The target is a BTB domain-containing protein from Triticinae, possibly a single domain of it.

Target sequence: MQPAVFRALLHFIYTDSLPGGEDEDTEMAQLLLVAADRYAMERLKLVCQSILCKDLNVDTVATTLALADQHNCDELKDGCLEFIEISDTNAMDDVVATQGFKDLKVTCPSLIVDALEKRRKFRKA

Starting minibinder sequence: NKVKKKTKKEKKKILKRNLRKIPLMLEIFLDVLKNFEDNDDFDEELLQEFIFEVLEFLKFFKKLL

In silico complex, binder last:
């Protein structure tokens, strides 16, 4: 665990808030989501999901989708799948090029198949 | 003596609300310490950063009591 993550966890325990509030960056919010799930910090887990959902983009969506699936964040998972479903061709090319997407192809290929099938149906309607 | 009873009830309520904070902090810190034990490389400065955060948390918790 990085000291910055530990500091944020302890700050949340005694204040019920994050040092940056809703302005935490995506990488920190992802790390805090994993930690919040590990230590059963349900309020922090919800806060992290809100931040990640608000900040979804082509660079983050695949990694966030994998975390949402692994940590049972159903609403965040659906948000990631919707982002991919409605992305135009240029955005989808950027998503596919990310390391997060490449990792997801190895770790959970069925999730990719589901996302691409929903996207295929959406773009033909 | 209602004022004293209300004050004791309020203190107990605050203590009960905060009672789980120390065990949770200790659970997280124990995992940190296990990672140091599992590493061949001793990083004293990194360990001091974690210990500092625990000390600041305990100072804050003491003020709540």
């Amino acid at each position: 665990m990085q000291p910055a993550v530990f500091r944020a966890l302890l700050h949340f325990i005694y204040t019920d808030s994050l040092p940056g509030g809703e302005d935490e960056d995506t990488e920190m919010a992802q790390l805090l989501l994993v930690a919040a799930d590990r230590y059963a910090m349900e309020r922090l887990k919800l806060v992290c999901q809100s931040i990640l959902c608000k900040d979804l983009n082509v660079d983050t969506v695949a990694t966030t989708l994998a975390l949402a699936d692994q940590h049972n964040c159903d609403e965040l998972k659906d948000g990631c799948l919707e982002f991919i479903e409605i992305s135009d061709t240029n955005a989808m090319d950027d998503v596919v090029a990310t390391q997060g997407f490449k990792d997801l192809k190895v770790t959970c290929p069925s999730l990719i198949v589901d996302a691409l099938e929903k996207r295929r149906k959406f773009r033909k309607a | 003596n209602k004022v004293k009873k209300k004050t004791k009830k309020e203190k107990k309520k605050i203590l009960k609300r905060n009672l789980r904070k120390i065990p949770l902090m200790l659970e997280i810190f124990l995992d940190v310490l296990k990672n140091f034990e599992d590493n061949d490389d001793f990083d004293e400065e990194l360990l001091q950063e974690f210990i500092f955060e625990v000390l600041e948390f305990l100072k804050f918790f003491k003020k709540l009591l």

All structures and binding outcomes here were predicted by computation, and none was measured.

## Design 1: position 28

Ile28Phe was predicted to weaken binding greatly. In the starting design, which served as the baseline, this first-helix isoleucine nestled among the target's Met1, Phe6, Leu9 and Tyr39. With phenylalanine the binder could not be placed reliably, suggesting that the ring was too large for this hydrophobic pocket.

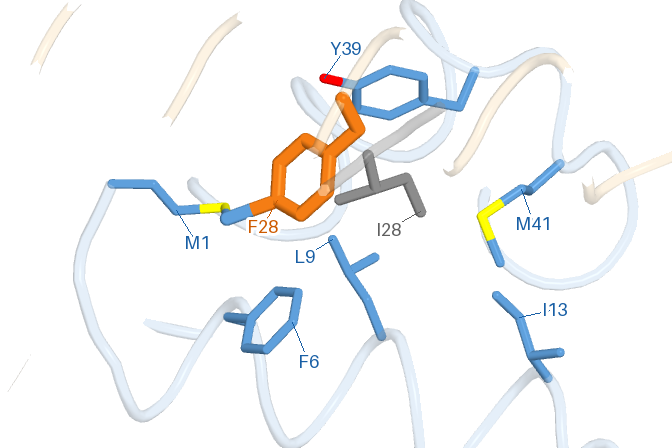
Ile28Phe near the target's Met1, Phe6, Leu9 and Tyr39, with the old side chain gray, the new one orange and target residues blue. The close-ups each come from a single predicted structure, whose polar contacts are dashed; a bond that most other predictions lack is treated as absent in the text.

## Design 2: position 21

Lys21Leu reduced predicted binding. The first-helix lysine had lain against the target's Ile13 and Tyr14, whereas leucine reached only Ile13. A long, flexible side chain probably spans this site better.

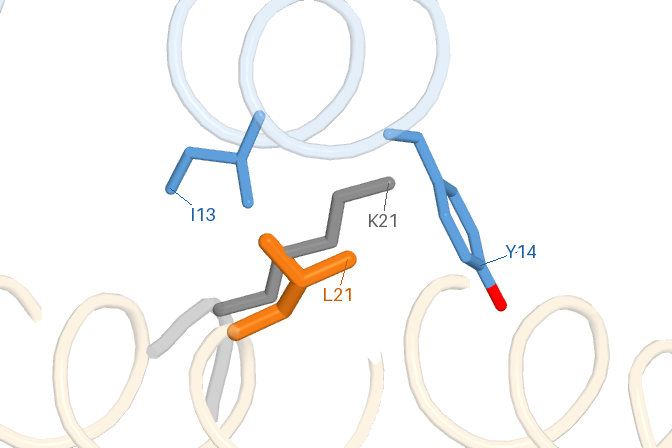
Lys21Leu beside the target's Ile13 and Tyr14.

## Design 3: positions 28 and 57

Ile28Val/Phe57Tyr was a poorer predicted binder. The smaller valine no longer reached the target's Leu9. On the second helix, Phe57 had covered the target's Leu10, Ile13 and Tyr14, but tyrosine here met only Tyr14. Either loss of hydrophobic contact could have been responsible.

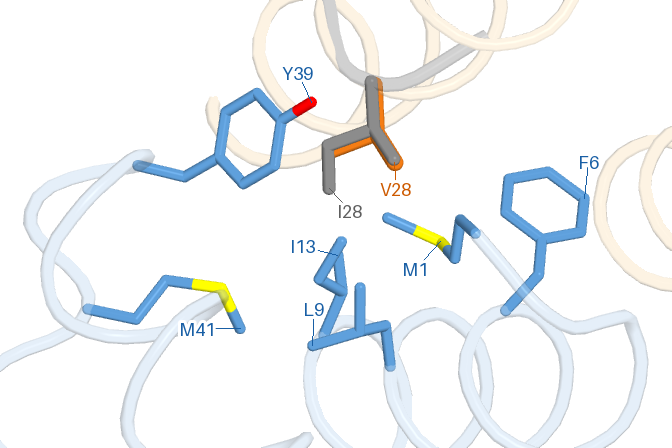
Ile28Val among the target's Met1, Phe6, Leu9 and Tyr39.

## Design 4: positions 29 and 60

Phe29Tyr/Phe60Leu was computed to be unfavorable. Tyr29, on the first helix, kept the target's Phe6 and added Leu10, while Leu60, on the second, only grazed the target's Tyr14, where phenylalanine had rested. The binder's Leu24 and Met25 gained contacts, but its Ile28 and Phe50 lost theirs with the target's first three residues, which may have outweighed the gains.

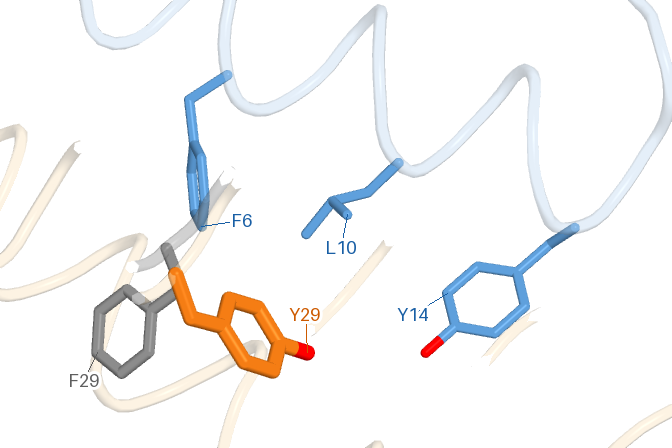
Phe29Tyr near the target's Phe6, Leu10 and Tyr14.

## Design 5: positions 27, 40 and 57

Glu27Phe/Asp40Pro/Phe57Tyr was predicted to destabilize the complex. First-helix position 27 still leaned on the target's Tyr39, and loop position 40 stayed clear of the interface. Tyr57 retained the target's Leu10 and Tyr14 but missed Ile13, and the binder's Ile28 lost the target's Met1. The cost could not be assigned to one edit.

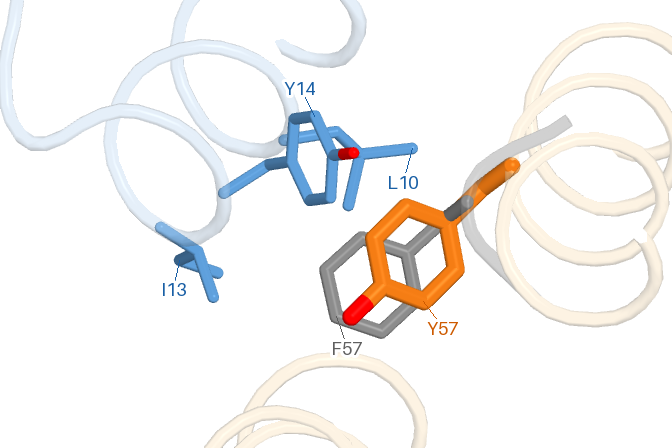
Phe57Tyr beside the target's Leu10, Ile13 and Tyr14.

## Design 6: position 60

Phe60Leu alone improved predicted binding and became the baseline. Leucine kept the contact with the target's Tyr14 and added a hydrogen bond to it through its own backbone, perhaps because the smaller side chain allowed a closer approach. This pointed to Phe29Tyr, alone or in combination, as the liability in design 4.

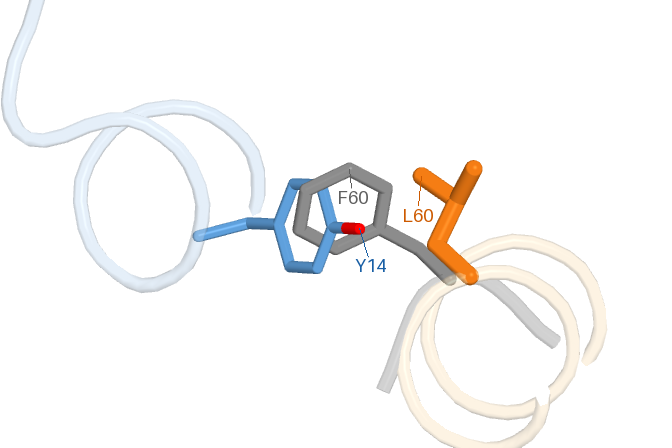
Phe60Leu against the target's Tyr14.

## Design 7: positions 29 and 57

Phe29Tyr/Phe57Tyr was a much poorer predicted binder, with no dependable binding mode. The binder's Phe29 had touched the target's Phe6, and its Phe57 the target's Leu10, Ile13 and Tyr14. Hydroxyl groups are costly to bury without partners, which may have mattered, although the two edits were not separated.

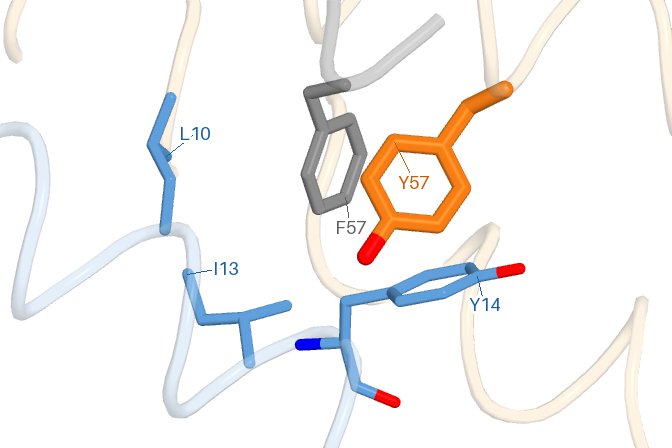
Phe57Tyr, with the variant laid onto the earlier pose, near the target's Leu10, Ile13 and Tyr14.

## Design 8: positions 21 and 57

Predicted binding fell sharply with Lys21Ile/Phe57Ile, and the binder's placement became uncertain. In the baseline, Lys21 touched the target's Ile13 and hydrogen-bonded to the backbone of its Tyr14. An isoleucine side chain cannot make that bond, and at position 57 it probably could not cover the target's Leu10, Ile13 and Tyr14 as the ring had.

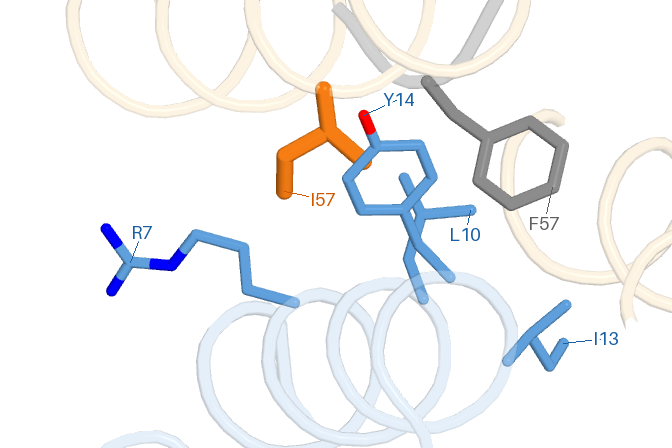
Phe57Ile near the target's Arg7, Leu10, Ile13 and Tyr14.

## Design 9: position 24

Leu24Phe was computed to be strongly unfavorable. This first-helix leucine had bridged the target's Ile13 and Met41. Phenylalanine kept only Met41, and the binder's Ile28 lost the target's Met1, as though the extra bulk had disturbed the seating of the helix.

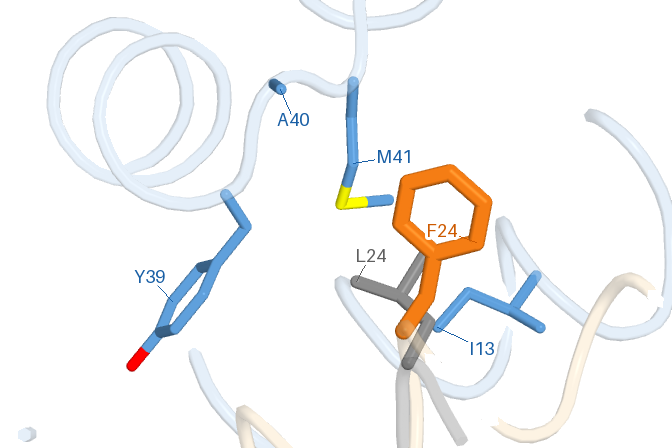
Leu24Phe near the target's Ile13, Tyr39 and Met41.

## Design 10: positions 53, 54 and 57

Glu53Thr/Val54Ala/Phe57Tyr was predicted to strengthen binding, and all three second-helix edits entered the baseline. Positions 53 and 54 stayed against the target's Phe6, and Thr53 added a hydrogen bond to its Arg7. Tyr57 lay along the target's Leu10, His11 and Tyr14, giving up Ile13 but hydrogen-bonding to His11.

Elsewhere, the binder's Glu56 formed a salt bridge with the target's Arg7, its Phe61 reached the target's Ile13, and its Lys21 bonded to that isoleucine's backbone. Tyr57 had not met His11 in earlier designs, so its smaller neighbors may have let the hydroxyl find a partner. No edit could be credited alone.

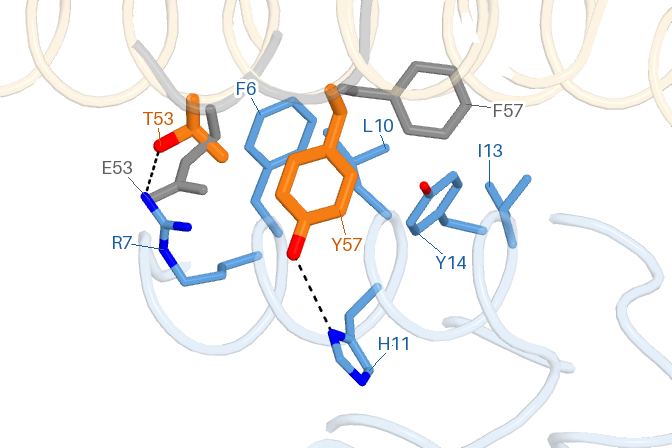
Phe57Tyr and Glu53Thr with the target's Phe6, Arg7, Leu10, His11 and Tyr14.

## Design 11: positions 49, 54 and 57

Glu49Phe/Ala54Tyr/Tyr57Met greatly reduced predicted binding, and the binder shifted on the target. Second-helix position 49 moved from the target's Pro3 to its Arg7 and Leu10. Tyr54 found no lasting contact, and Met57 kept only the target's Tyr14, forfeiting the His11 bond. Despite new contacts elsewhere, the binder's Phe50 left the target's Gln2 and Pro3, and its Thr53 left the target's Phe6. Crowding at position 54 was one plausible cause.

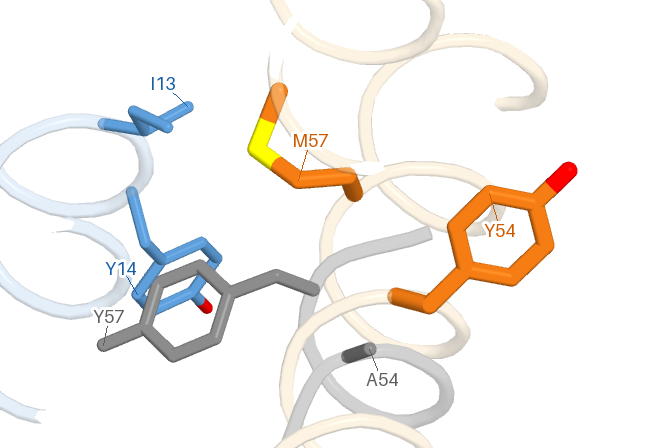
Tyr57Met and Ala54Tyr near the target's Ile13 and Tyr14, with the old binder laid onto the new pose.

## Design 12: positions 50 and 61

Phe50Met/Phe61Val was predicted to destabilize the complex severely. Phe50 had spanned the target's Gln2, Pro3 and Phe6, but methionine held only Phe6. Valine fell short of the target's Ile13 and Tyr14, which Phe61 had reached. The binder's Glu49 also lost the target's Pro3, and the Glu56 salt bridge broke, suggesting that the second helix had loosened at both ends.

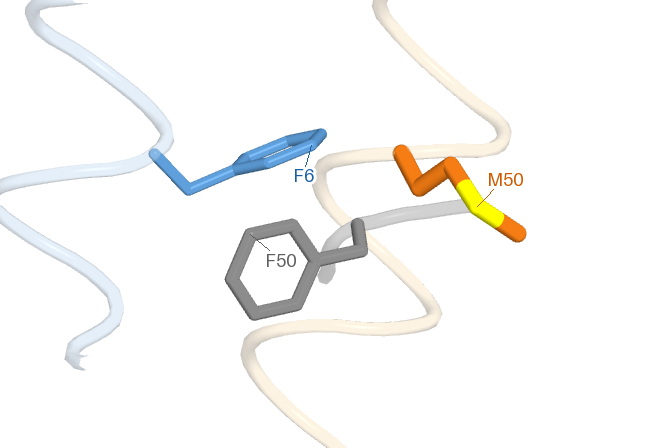
Phe50Met near the target's Phe6, with the old binder laid onto the new pose.

## Design 13: positions 35 and 61

Asn35Glu/Phe61Leu was a better predicted binder and became the baseline. On the first helix, Asn35 had had no stable partner, whereas the longer glutamate hydrogen-bonded to the backbone of the target's Met1. Leu61 preserved the contacts with the target's Ile13 and Tyr14 that valine had lost. The new bond may explain the gain, but neither edit was tested alone.

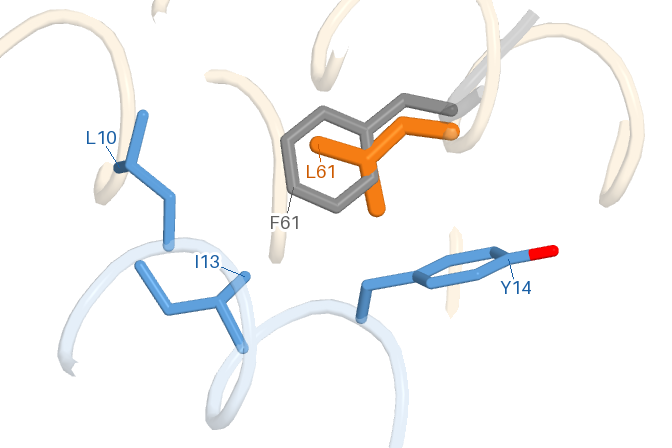
Phe61Leu near the target's Leu10, Ile13 and Tyr14.

## Design 14: positions 1, 46 and 55

Asn1Ser/Leu46Thr/Leu55Met left predicted binding essentially unchanged, so the baseline stood. Binder positions 1 and 55 did not engage the target before or after. On the second helix, Thr46 only brushed the target's Pro3, where leucine had rested, suggesting that this contact contributed little.

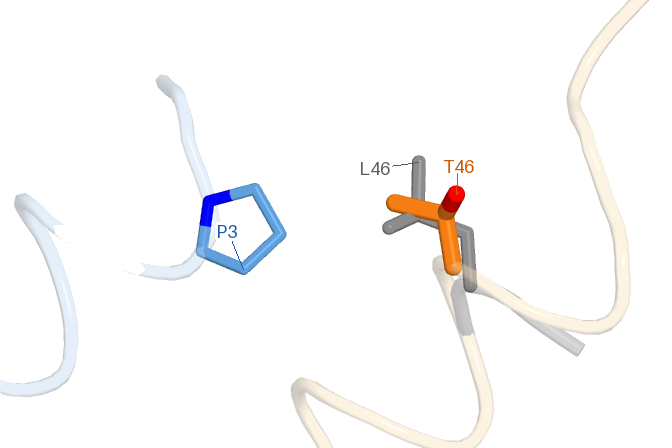
Leu46Thr beside the target's Pro3.

## Design 15: positions 25 and 46

Met25Val/Leu46Thr was computed to be roughly neutral and was not retained. Val25, on the first helix, kept methionine's contact with the target's Leu10 and added Ile13, while the binder's Leu61 lost Ile13, possibly an even trade. Thr46 stayed against the target's Pro3.

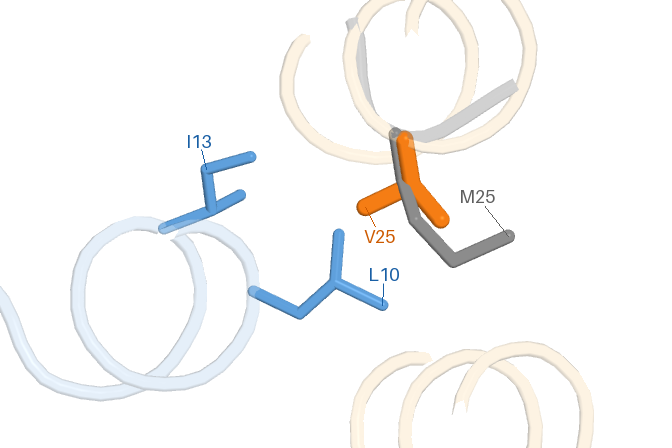
Met25Val beside the target's Leu10 and Ile13.

## Design 16: position 42

Phe42Val made no appreciable difference to predicted binding, and the baseline was kept. Neither side chain at this loop position engaged the target consistently.

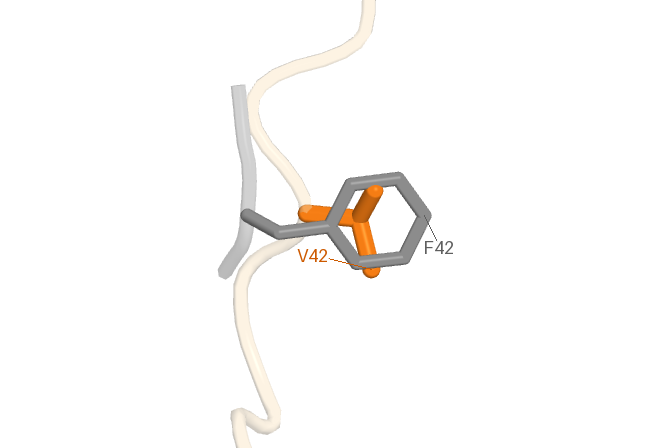
Phe42Val, with no target residue close enough to draw.

## What the predictions favor

Design 13 was the best overall and a far better predicted binder than the start, with a confidently modelled interface. It carried Asn35Glu/Glu53Thr/Val54Ala/Phe57Tyr/Phe60Leu/Phe61Leu.

Final sequence: NKVKKKTKKEKKKILKRNLRKIPLMLEIFLDVLKEFEDNDDFDEELLQEFIFTALEYLKLLKKLL

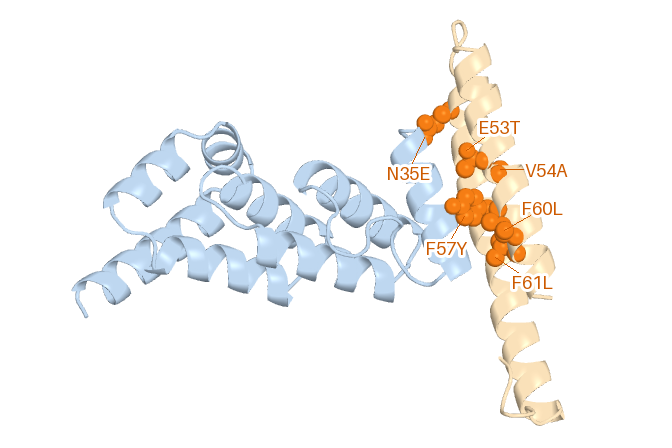
The final complex, with the target pale blue, the binder pale orange and side chains that differ from the start as orange spheres.

The predictions favored two helices closely fitted to the target's hydrophobic face of Phe6, Leu9, Leu10, Ile13 and Tyr14. On the binder's first helix, that meant medium aliphatic side chains at Leu24 and Ile28, with Phe29 retained. On the second, it meant Phe50 over the target's Pro3 and Phe6, Tyr57 accompanied by the small Thr53 and Ala54, and Leu60 and Leu61 against the target's Tyr14.

Polar partners bordered this core. The binder's Lys21 and Glu35 bonded to the target's backbone, Thr53 and Glu56 to its Arg7, and Tyr57 to its His11. The binder's Asp31, never varied, engaged the target's Arg38 and Tyr39.

The clearest edits to avoid were phenylalanine at binder position 24 or 28 and leucine at 21. Evidence from combined edits also weighed against tyrosine at 29 or 54, valine at 28 or 61, methionine at 50, and a nonaromatic residue at 57. Binder positions 1, 25, 42, 46 and 55 tolerated the substitutions tried, without predicted gain.